Substitutions in a minibinder against ribosomal RNA large subunit methyltransferase H

Target, from Acidobacteriaceae: MQFCRSTMEILLATIRPRRSAASEPDAQLLQRYIQRSSRYVPCEQREFSSEAALFAHLDRPARRTTPYLILTDSRGKQMSSEEFASTLGGVQDSGVQQVVMAIGPADGWSPEALRRASLTVAFGRITLPHELAAVVASEQIYRALTIRAGHPYHHGH

Starting binder, 88 residues: NEAAIAKTRQQIKGTKMAINDTIAKIAKDQADLAAAQAKAASGKGDEETYERIGLLKGKIARLKKELPELKVMLINFQAKLATLLANN

A model of the two together, with the target as the first chain:
């Protein structure tokens, strides 16, 4: 009998009001990195209209393990791409079934969100638009997966 | 008490928003699937087109399973709120 093997999946979560429109070029680039990442692990991007909607997703009763929650926040840990790849690898090796990387709302994260976070990361000290931050996150996820797999994408920098 | 009522009201709001977000995502992914299938049928599809079709089908199936889970959560929070209000 073939077992359904548990594979770590990655969800890139964005908090956006439903009436907001994303730039079409940014959406296309983000989806390209998501599709490339899907060659290594199940990977998708989802838009949530609020933190409360994200929490409802995280709290669904059908889950076997608690998702590993990474929040983007300017107060978070600044990491190299190699450190981020090592972190995702360690989470994968521990048997976690889902990693959720969430791009912060414009107002920053609530105290409850920060308490729920397994890791809080910063993309440096600069301020990025929400759409561009999502593209950066999608690229860094892909880069981390390529580092873990030994694919040459990361080399030549 | 008032704190528990306020938290439960927020959970209801969040769960309703998650349901609506999930419905919208299903519709979006179904539209994207139709577009990718049309590209393949027209002979303009490449390897990435067929990969995308497979990924979209899997995503849609997963979202459709998530939706009833969220609806059960909503019913449970609404029942909790009714109990809390009856005791207030």
């Amino acid at each position: 009998m073939q077992f359904c093997r548990s594979t770590m999946e990655i969800l890139l979560a964005t908090i956006r009001p439903r009436r907001s429109a994303a730039s079409e070029p940014d959406a296309q680039l983000l989806q390209r990195y998501i599709q490339r990442s899907s060659r290594y692990v199940p990977c998708e991007q989802r838009e949530f209209s609020s933190e409360a909607a994200l929490f409802a997703h995280l709290d669904r009763p059908a889950r076997r393990t608690t998702p590993y929650l990474i929040l983007t926040d300017s107060r978070g840990k600044q990491m190299s791409s190699e450190e981020f790849a090592s972190t995702l690898g360690g989470v994968q090796d521990s048997g976690v079934q889902q990693v959720v990387m969430a791009i912060g709302p414009a107002d920053g994260w609530s105290p409850e969100a920060l308490r729920r976070a397994s890791l809080t990361v910063a993309f440096g000290r600069i301020t990025l638009p929400h759409e561009l931050a999502a593209v950066v996150a999608s690229e860094q996820i892909y880069r981390a997966l390529t580092i873990r797999a030994g694919h040459p994408y990361h080399h030549g920098h | 008490n008032e704190a528990a009522i306020a938290k439960t009201r927020q959970q209801i709001k969040g769960t309703k928003m998650a349901i609506n977000d999930t419905i919208a995502k299903i519709a979006k992914d179904q539209a994207d699937l139709a577009a990718a299938q049309a590209k393949a049928a027209s002979g303009k599809g490449d390897e990435e087109t067929y990969e995308r079709i497979g990924l979209l089908k899997g995503k849609i199936a997963r979202l459709k399973k998530e939706l009833p889970e969220l609806k059960v959560m909503l019913i449970n929070f609404q029942a909790k709120l009714a109990t809390l209000l009856a005791n207030n």

The site on this methyltransferase spans a strand (E44 to F48), helical residues on either side (Q31 to R39, A52 to H57) and the loop residues S49, S50, R60 and P61. Binder helix 1 lies against the target around F48 and A53, while helix 2 runs from target Q35 to P61, pairing glutamates with arginines. All structures and binding outcomes here are computed predictions, not measurements.

Round 1 applies D21Q+E66L to the start, the current lead. Binder D21 touches target F48 and hydrogen-bonds to the backbone and side chain of S49; binder E66 salt-bridges target R46 and R60. The variant is expected to be a much weaker binder. It has no reliable placement, perhaps because the S49 bonds need a short carboxylate.

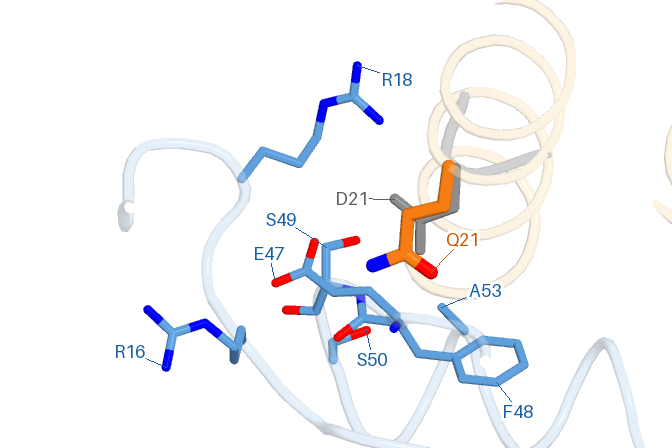
D21Q overlaid on the earlier pose near target F48 and S49, with the old side chain gray, the new orange and target residues blue. Each close-up shows one of several predicted models, with close polar atoms joined by dashes; the discussion ignores those that don't recur across predictions.

Round 2 tries A18Y+E66Q. Binder A18 rests on target A53, and binder E66 pairs with the same two arginines. Much weaker binding is expected, and the pose is uncertain. Tyrosine may be too bulky here, though the lost charge could contribute.

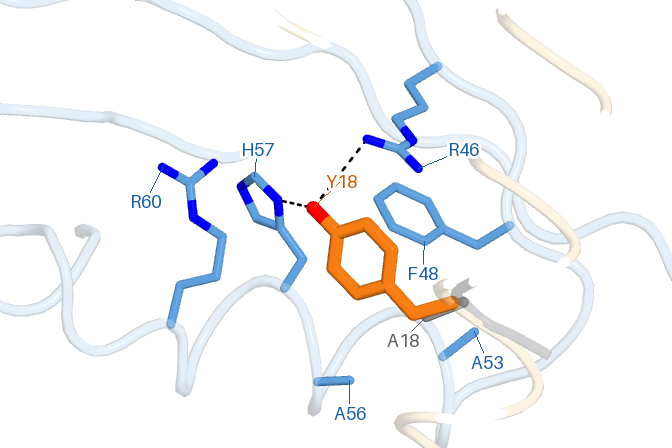
A18Y beside target F48, A53, A56 and H57.

Round 3, Q10E+R52Q, changes binder residues that graze target A52 and target Q31 and Q35, respectively. Expected binding is about the same, so the start stays. Binder E10 still brushes target A52, and binder Q52 target Q35, suggesting that both positions are peripheral.

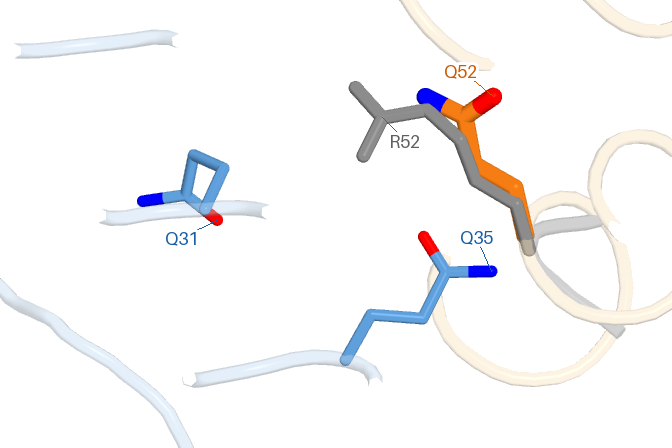
R52Q near target Q31 and Q35.

Round 4 tests A18L+E48D. Binder A18 touches target A53; binder E48 salt-bridges target R39 and bonds through its backbone to target Q35. This is expected to be a much stronger binder and becomes the current lead. Binder L18 reaches target F48, A53, A56 and H57, while binder D48 keeps the old contacts. Elsewhere, binder K25 gains a hydrogen bond to the target Q45 backbone, and binder M73 leaves target P61. Leucine filling a largely nonpolar hollow is a plausible reason, though neither substitution is tested alone.

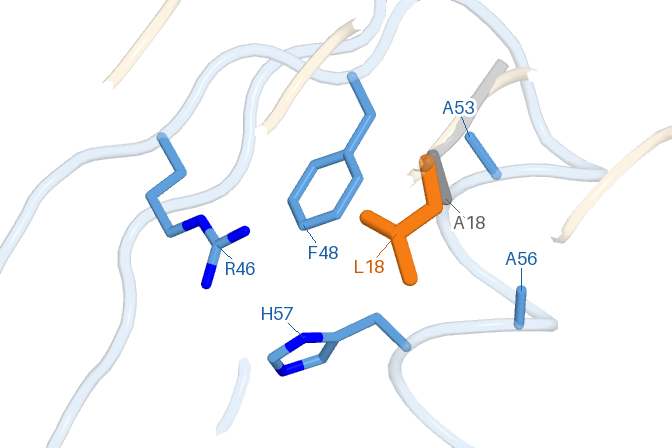
A18L beside target F48, A53, A56 and H57.

In round 5, D21Y+R52K replaces the peripheral binder R52 and binder D21, which salt-bridges target R18 besides meeting F48 and S49. A much weaker binder is expected. No dependable pose emerges; an aromatic ring probably cannot reproduce aspartate's polar network.

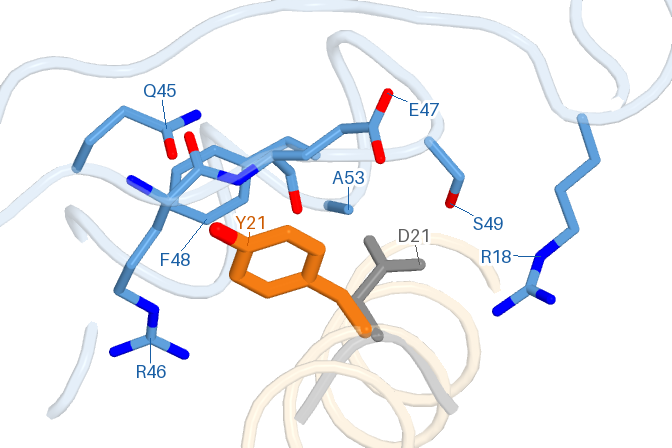
D21Y overlaid on the earlier pose near target R18, F48 and S49.

Round 6 makes T15A+R52K, where binder T15 only skims target A56 and binder R52 skims target Q31 and Q35. Binding is expected to be far weaker. Binder A15 still skims the target, while K52 has no lasting contact. Binder M17, D21 and K25 lose contacts with target S49, F48 and Q45, respectively. The faint contacts at the substituted positions do not explain so large a drop.

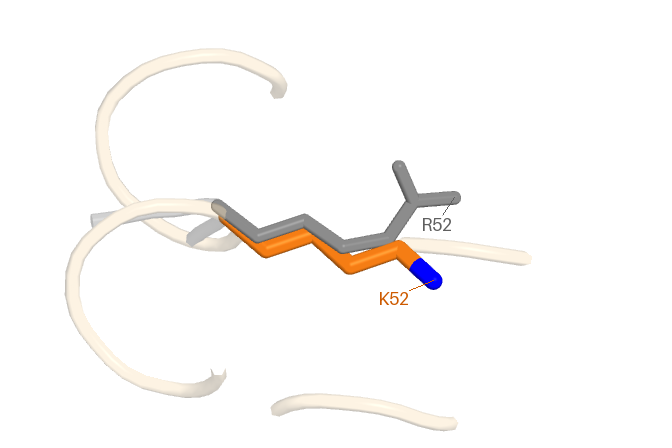
R52K, with the old binder overlaid on the new pose.

Round 7 introduces K59Y+E66L. Binder K59 lies against target E44, and binder E66 bridges target R46 and R60. The result is expected to be a far weaker binder, with no trustworthy pose. Removing charges that complement the target may be responsible, but the two effects cannot be separated.

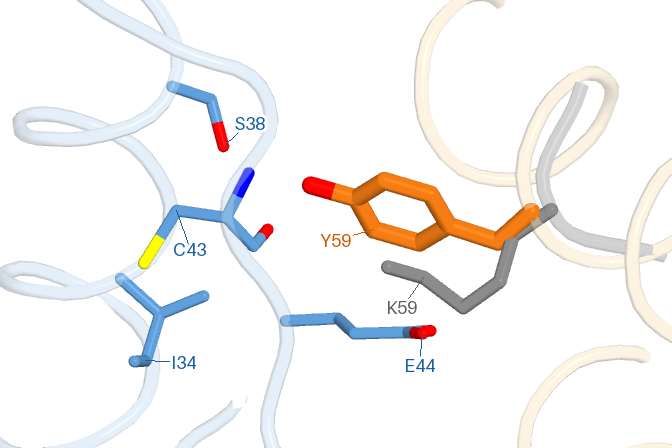
K59Y overlaid on the earlier pose near target S38 and E44.

Round 8 takes D21Y+T22K, altering binder D21, bonded to target R18 and S49, and binder T22, hydrogen-bonded to target R46. Expected binding falls sharply, and the placement is unresolved. The aspartate's bonds are presumably lost, and lysine may repel target R46.

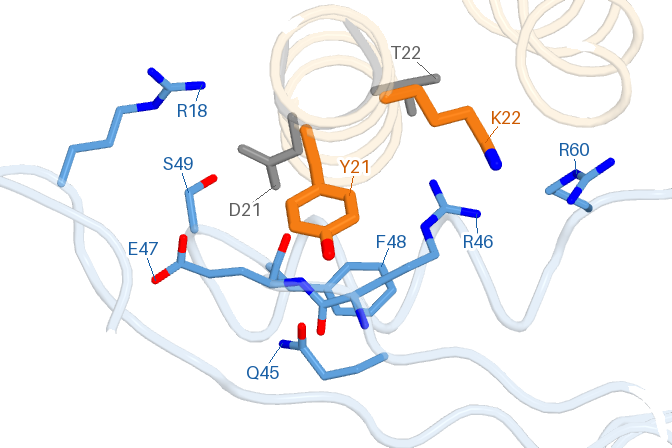
D21Y+T22K overlaid on the earlier pose near target R18, R46 and S49.

Round 9 is G14K+M17H. Binder G14 lightly touches target A52, A53 and A56, and binder M17 rests on target S49 and S50. The pair is expected to give a much weaker binder. No convincing complex forms, possibly because a side chain at position 14 obstructs the close approach of the helices.

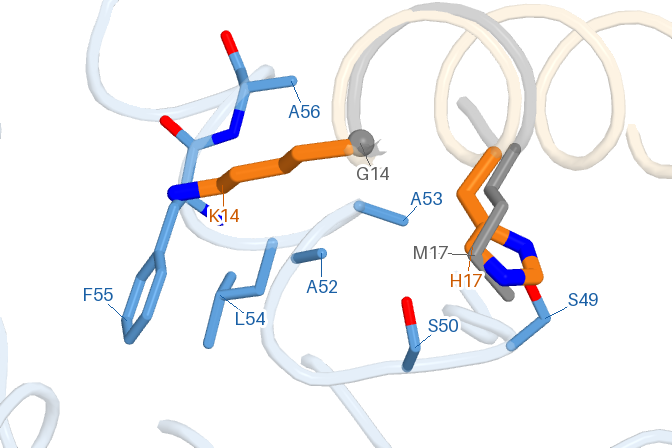
G14K+M17H overlaid on the earlier pose near target S49, S50, A52 and A53.

Round 10 brings K28L+D48P. Binder K28 has no stable partner, while binder D48 engages target Q35 and R39. This variant is expected to be a weaker binder. Binder L28 reaches target R19, but binder P48 holds nothing, binder E51 loses its packing against target Q35 and R39, and binder K25 loses its hydrogen bond. Proline, lacking both the charge and a backbone NH, probably loosens this end of helix 2.

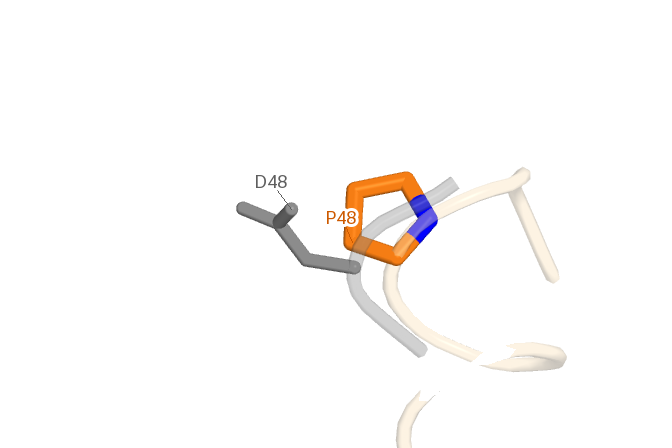
D48P, with the old binder overlaid on the new pose.

Round 11, G14V+M17N, returns to binder G14 by the target's alanines and binder M17 on target S49 and S50. Far weaker binding is expected, without a credible pose. Crowding at position 14 would fit this and round 9, but so would losing methionine's packing.

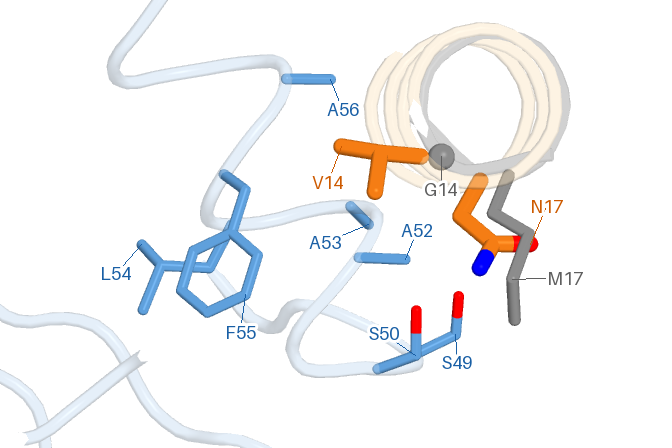
G14V+M17N overlaid on the earlier pose near target S49, S50, A52 and A53.

Round 12 applies K25Q+M73D. Binder K25 bonds to the target Q45 backbone, and binder M73 lies on target A56, D59 and R60. The variant is expected to be a stronger binder and takes over as the current lead. Binder Q25 bonds to the target E47 backbone instead, and binder D73 meets target P61. Binder L55, K59 and L63 gain contacts with target Q35, the Q45 backbone and R46, respectively, while binder M17 leaves target S49. A closer fit along the strand may explain the shared gain.

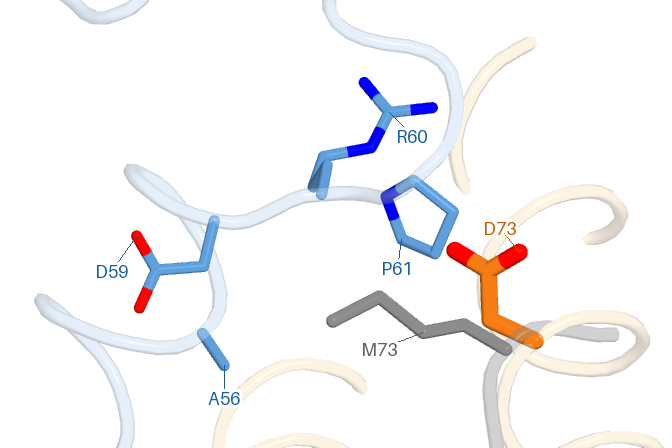
M73D near target A56, D59, R60 and P61.

Round 13 tests E66I+D73E. Binder E66 now salt-bridges only target R46, and binder D73 touches target P61. Expected binding is essentially unchanged, and the current lead stands. Binder I66 just grazes target R60, whereas binder E73 salt-bridges it and still touches P61. Binder Q25 also gains packing against target R46. These additions may offset the lost bridge.

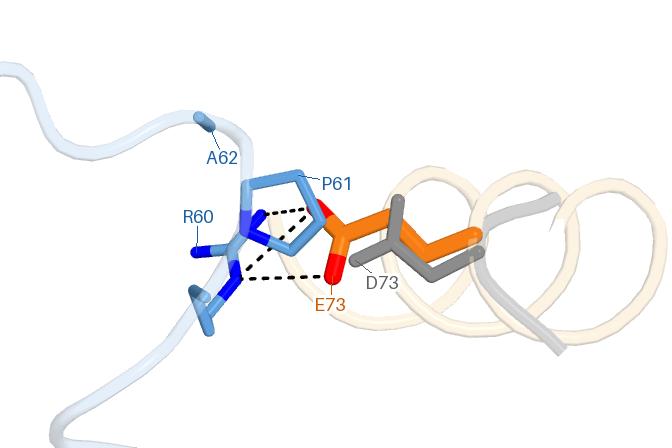
D73E near target R60 and P61.

In round 14, R52Y+R62N replaces binder R52, at the fringe of target Q31 and Q35, and binder R62, salt-bridged to target E44. A comparable binder is expected, and neither substitution is kept. Binder Y52 settles on target Q31 and binder Q25 on target R46, while binder N62 loses contact. Either the bridge matters little or the new packing compensates.

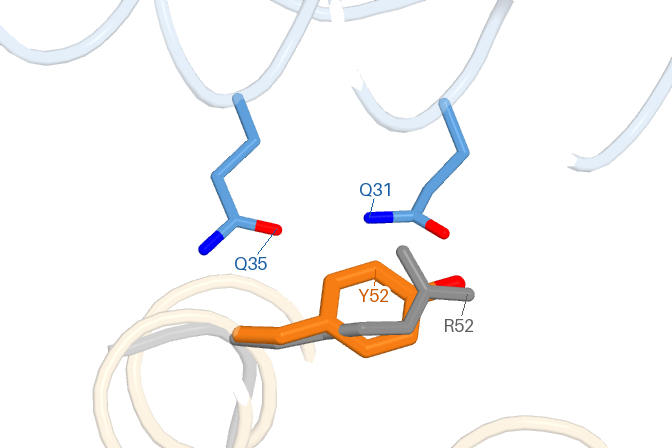
R52Y near target Q31 and Q35.

Round 15 tries R52M+L70Y, changing the same fringe arginine and binder L70, which leans on target R60. Binding is expected to stay level, leaving the current lead in place. Binder M52 packs against target Q31 and Q35, and binder Y70 adds a hydrogen bond to target H57. However, binder T22 loses its bond to target R46, and binder R62 sits close to that like charge. Gains and losses appear to cancel.

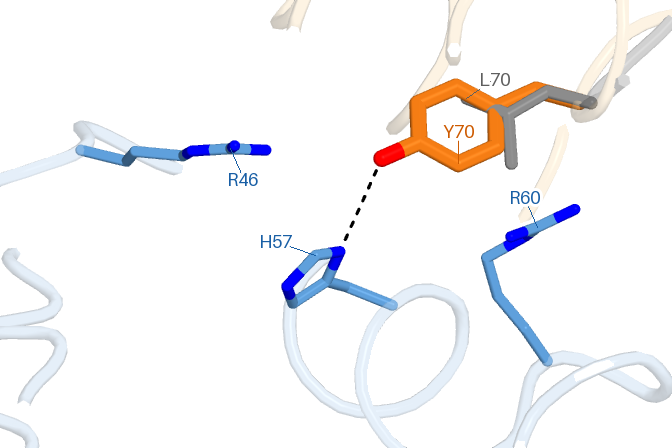
L70Y near target R46, H57 and R60.

Round 16 makes L18M+Q25Y. Binder L18 contacts target F48, A53, A56 and H57, and binder Q25 bonds to the target E47 backbone. The expectation is a weaker binder. Binder Y25 hydrogen-bonds to target Q45 and lies along the strand, but binder M18 misses target F48 and binder T22 loses its bond to target R46. Those losses probably outweigh the tyrosine's contacts.

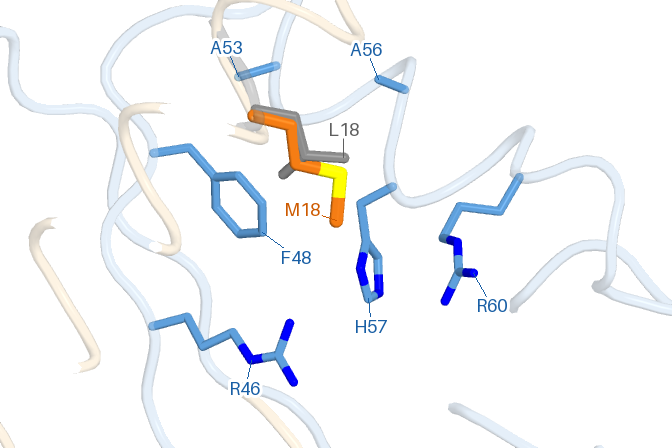
L18M beside target F48, A53, A56 and H57.

The best design comes from round 12, carries A18L+K25Q+E48D+M73D, and is expected to be a much stronger binder than the start.

Its sequence: NEAAIAKTRQQIKGTKMLINDTIAQIAKDQADLAAAQAKAASGKGDEDTYERIGLLKGKIARLKKELPELKVDLINFQAKLATLLANN

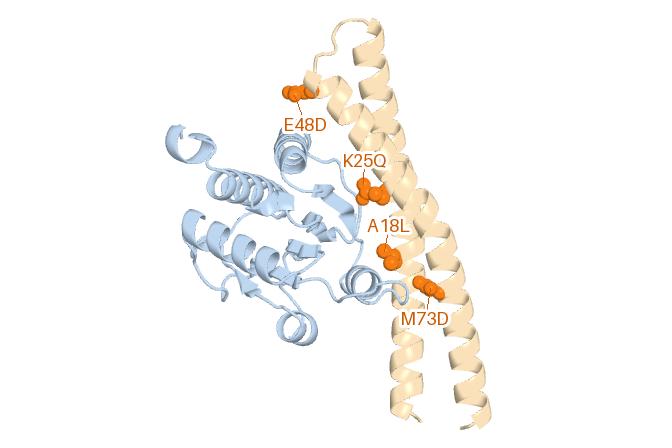
The final complex, target pale blue and binder pale orange, with side chains that differ from the start as orange spheres.

On binder helix 1, the predictions favor leucine at 18 against target F48, A53, A56 and H57, aspartate at 21 for target S49, threonine at 22 for target R46, and glutamine at 25 for the strand's backbone. On helix 2, they favor acidic residues at 48 and 51 facing target R39, lysine at 59 beside target E44, and an acidic residue at 73 near target R60 and P61. Binder positions 62, 66 and 70 each accept a change when other contacts are gained, and 52 accepts glutamine, tyrosine or methionine.

The predictions disfavor larger neutral residues at binder position 21, tyrosine at 18, proline at 48, replacing G14 and M17 together, and the pairs T15A+R52K, K59Y+E66L and L18M+Q25Y. Because every substitution is tested with a partner, each single-position preference remains an inference.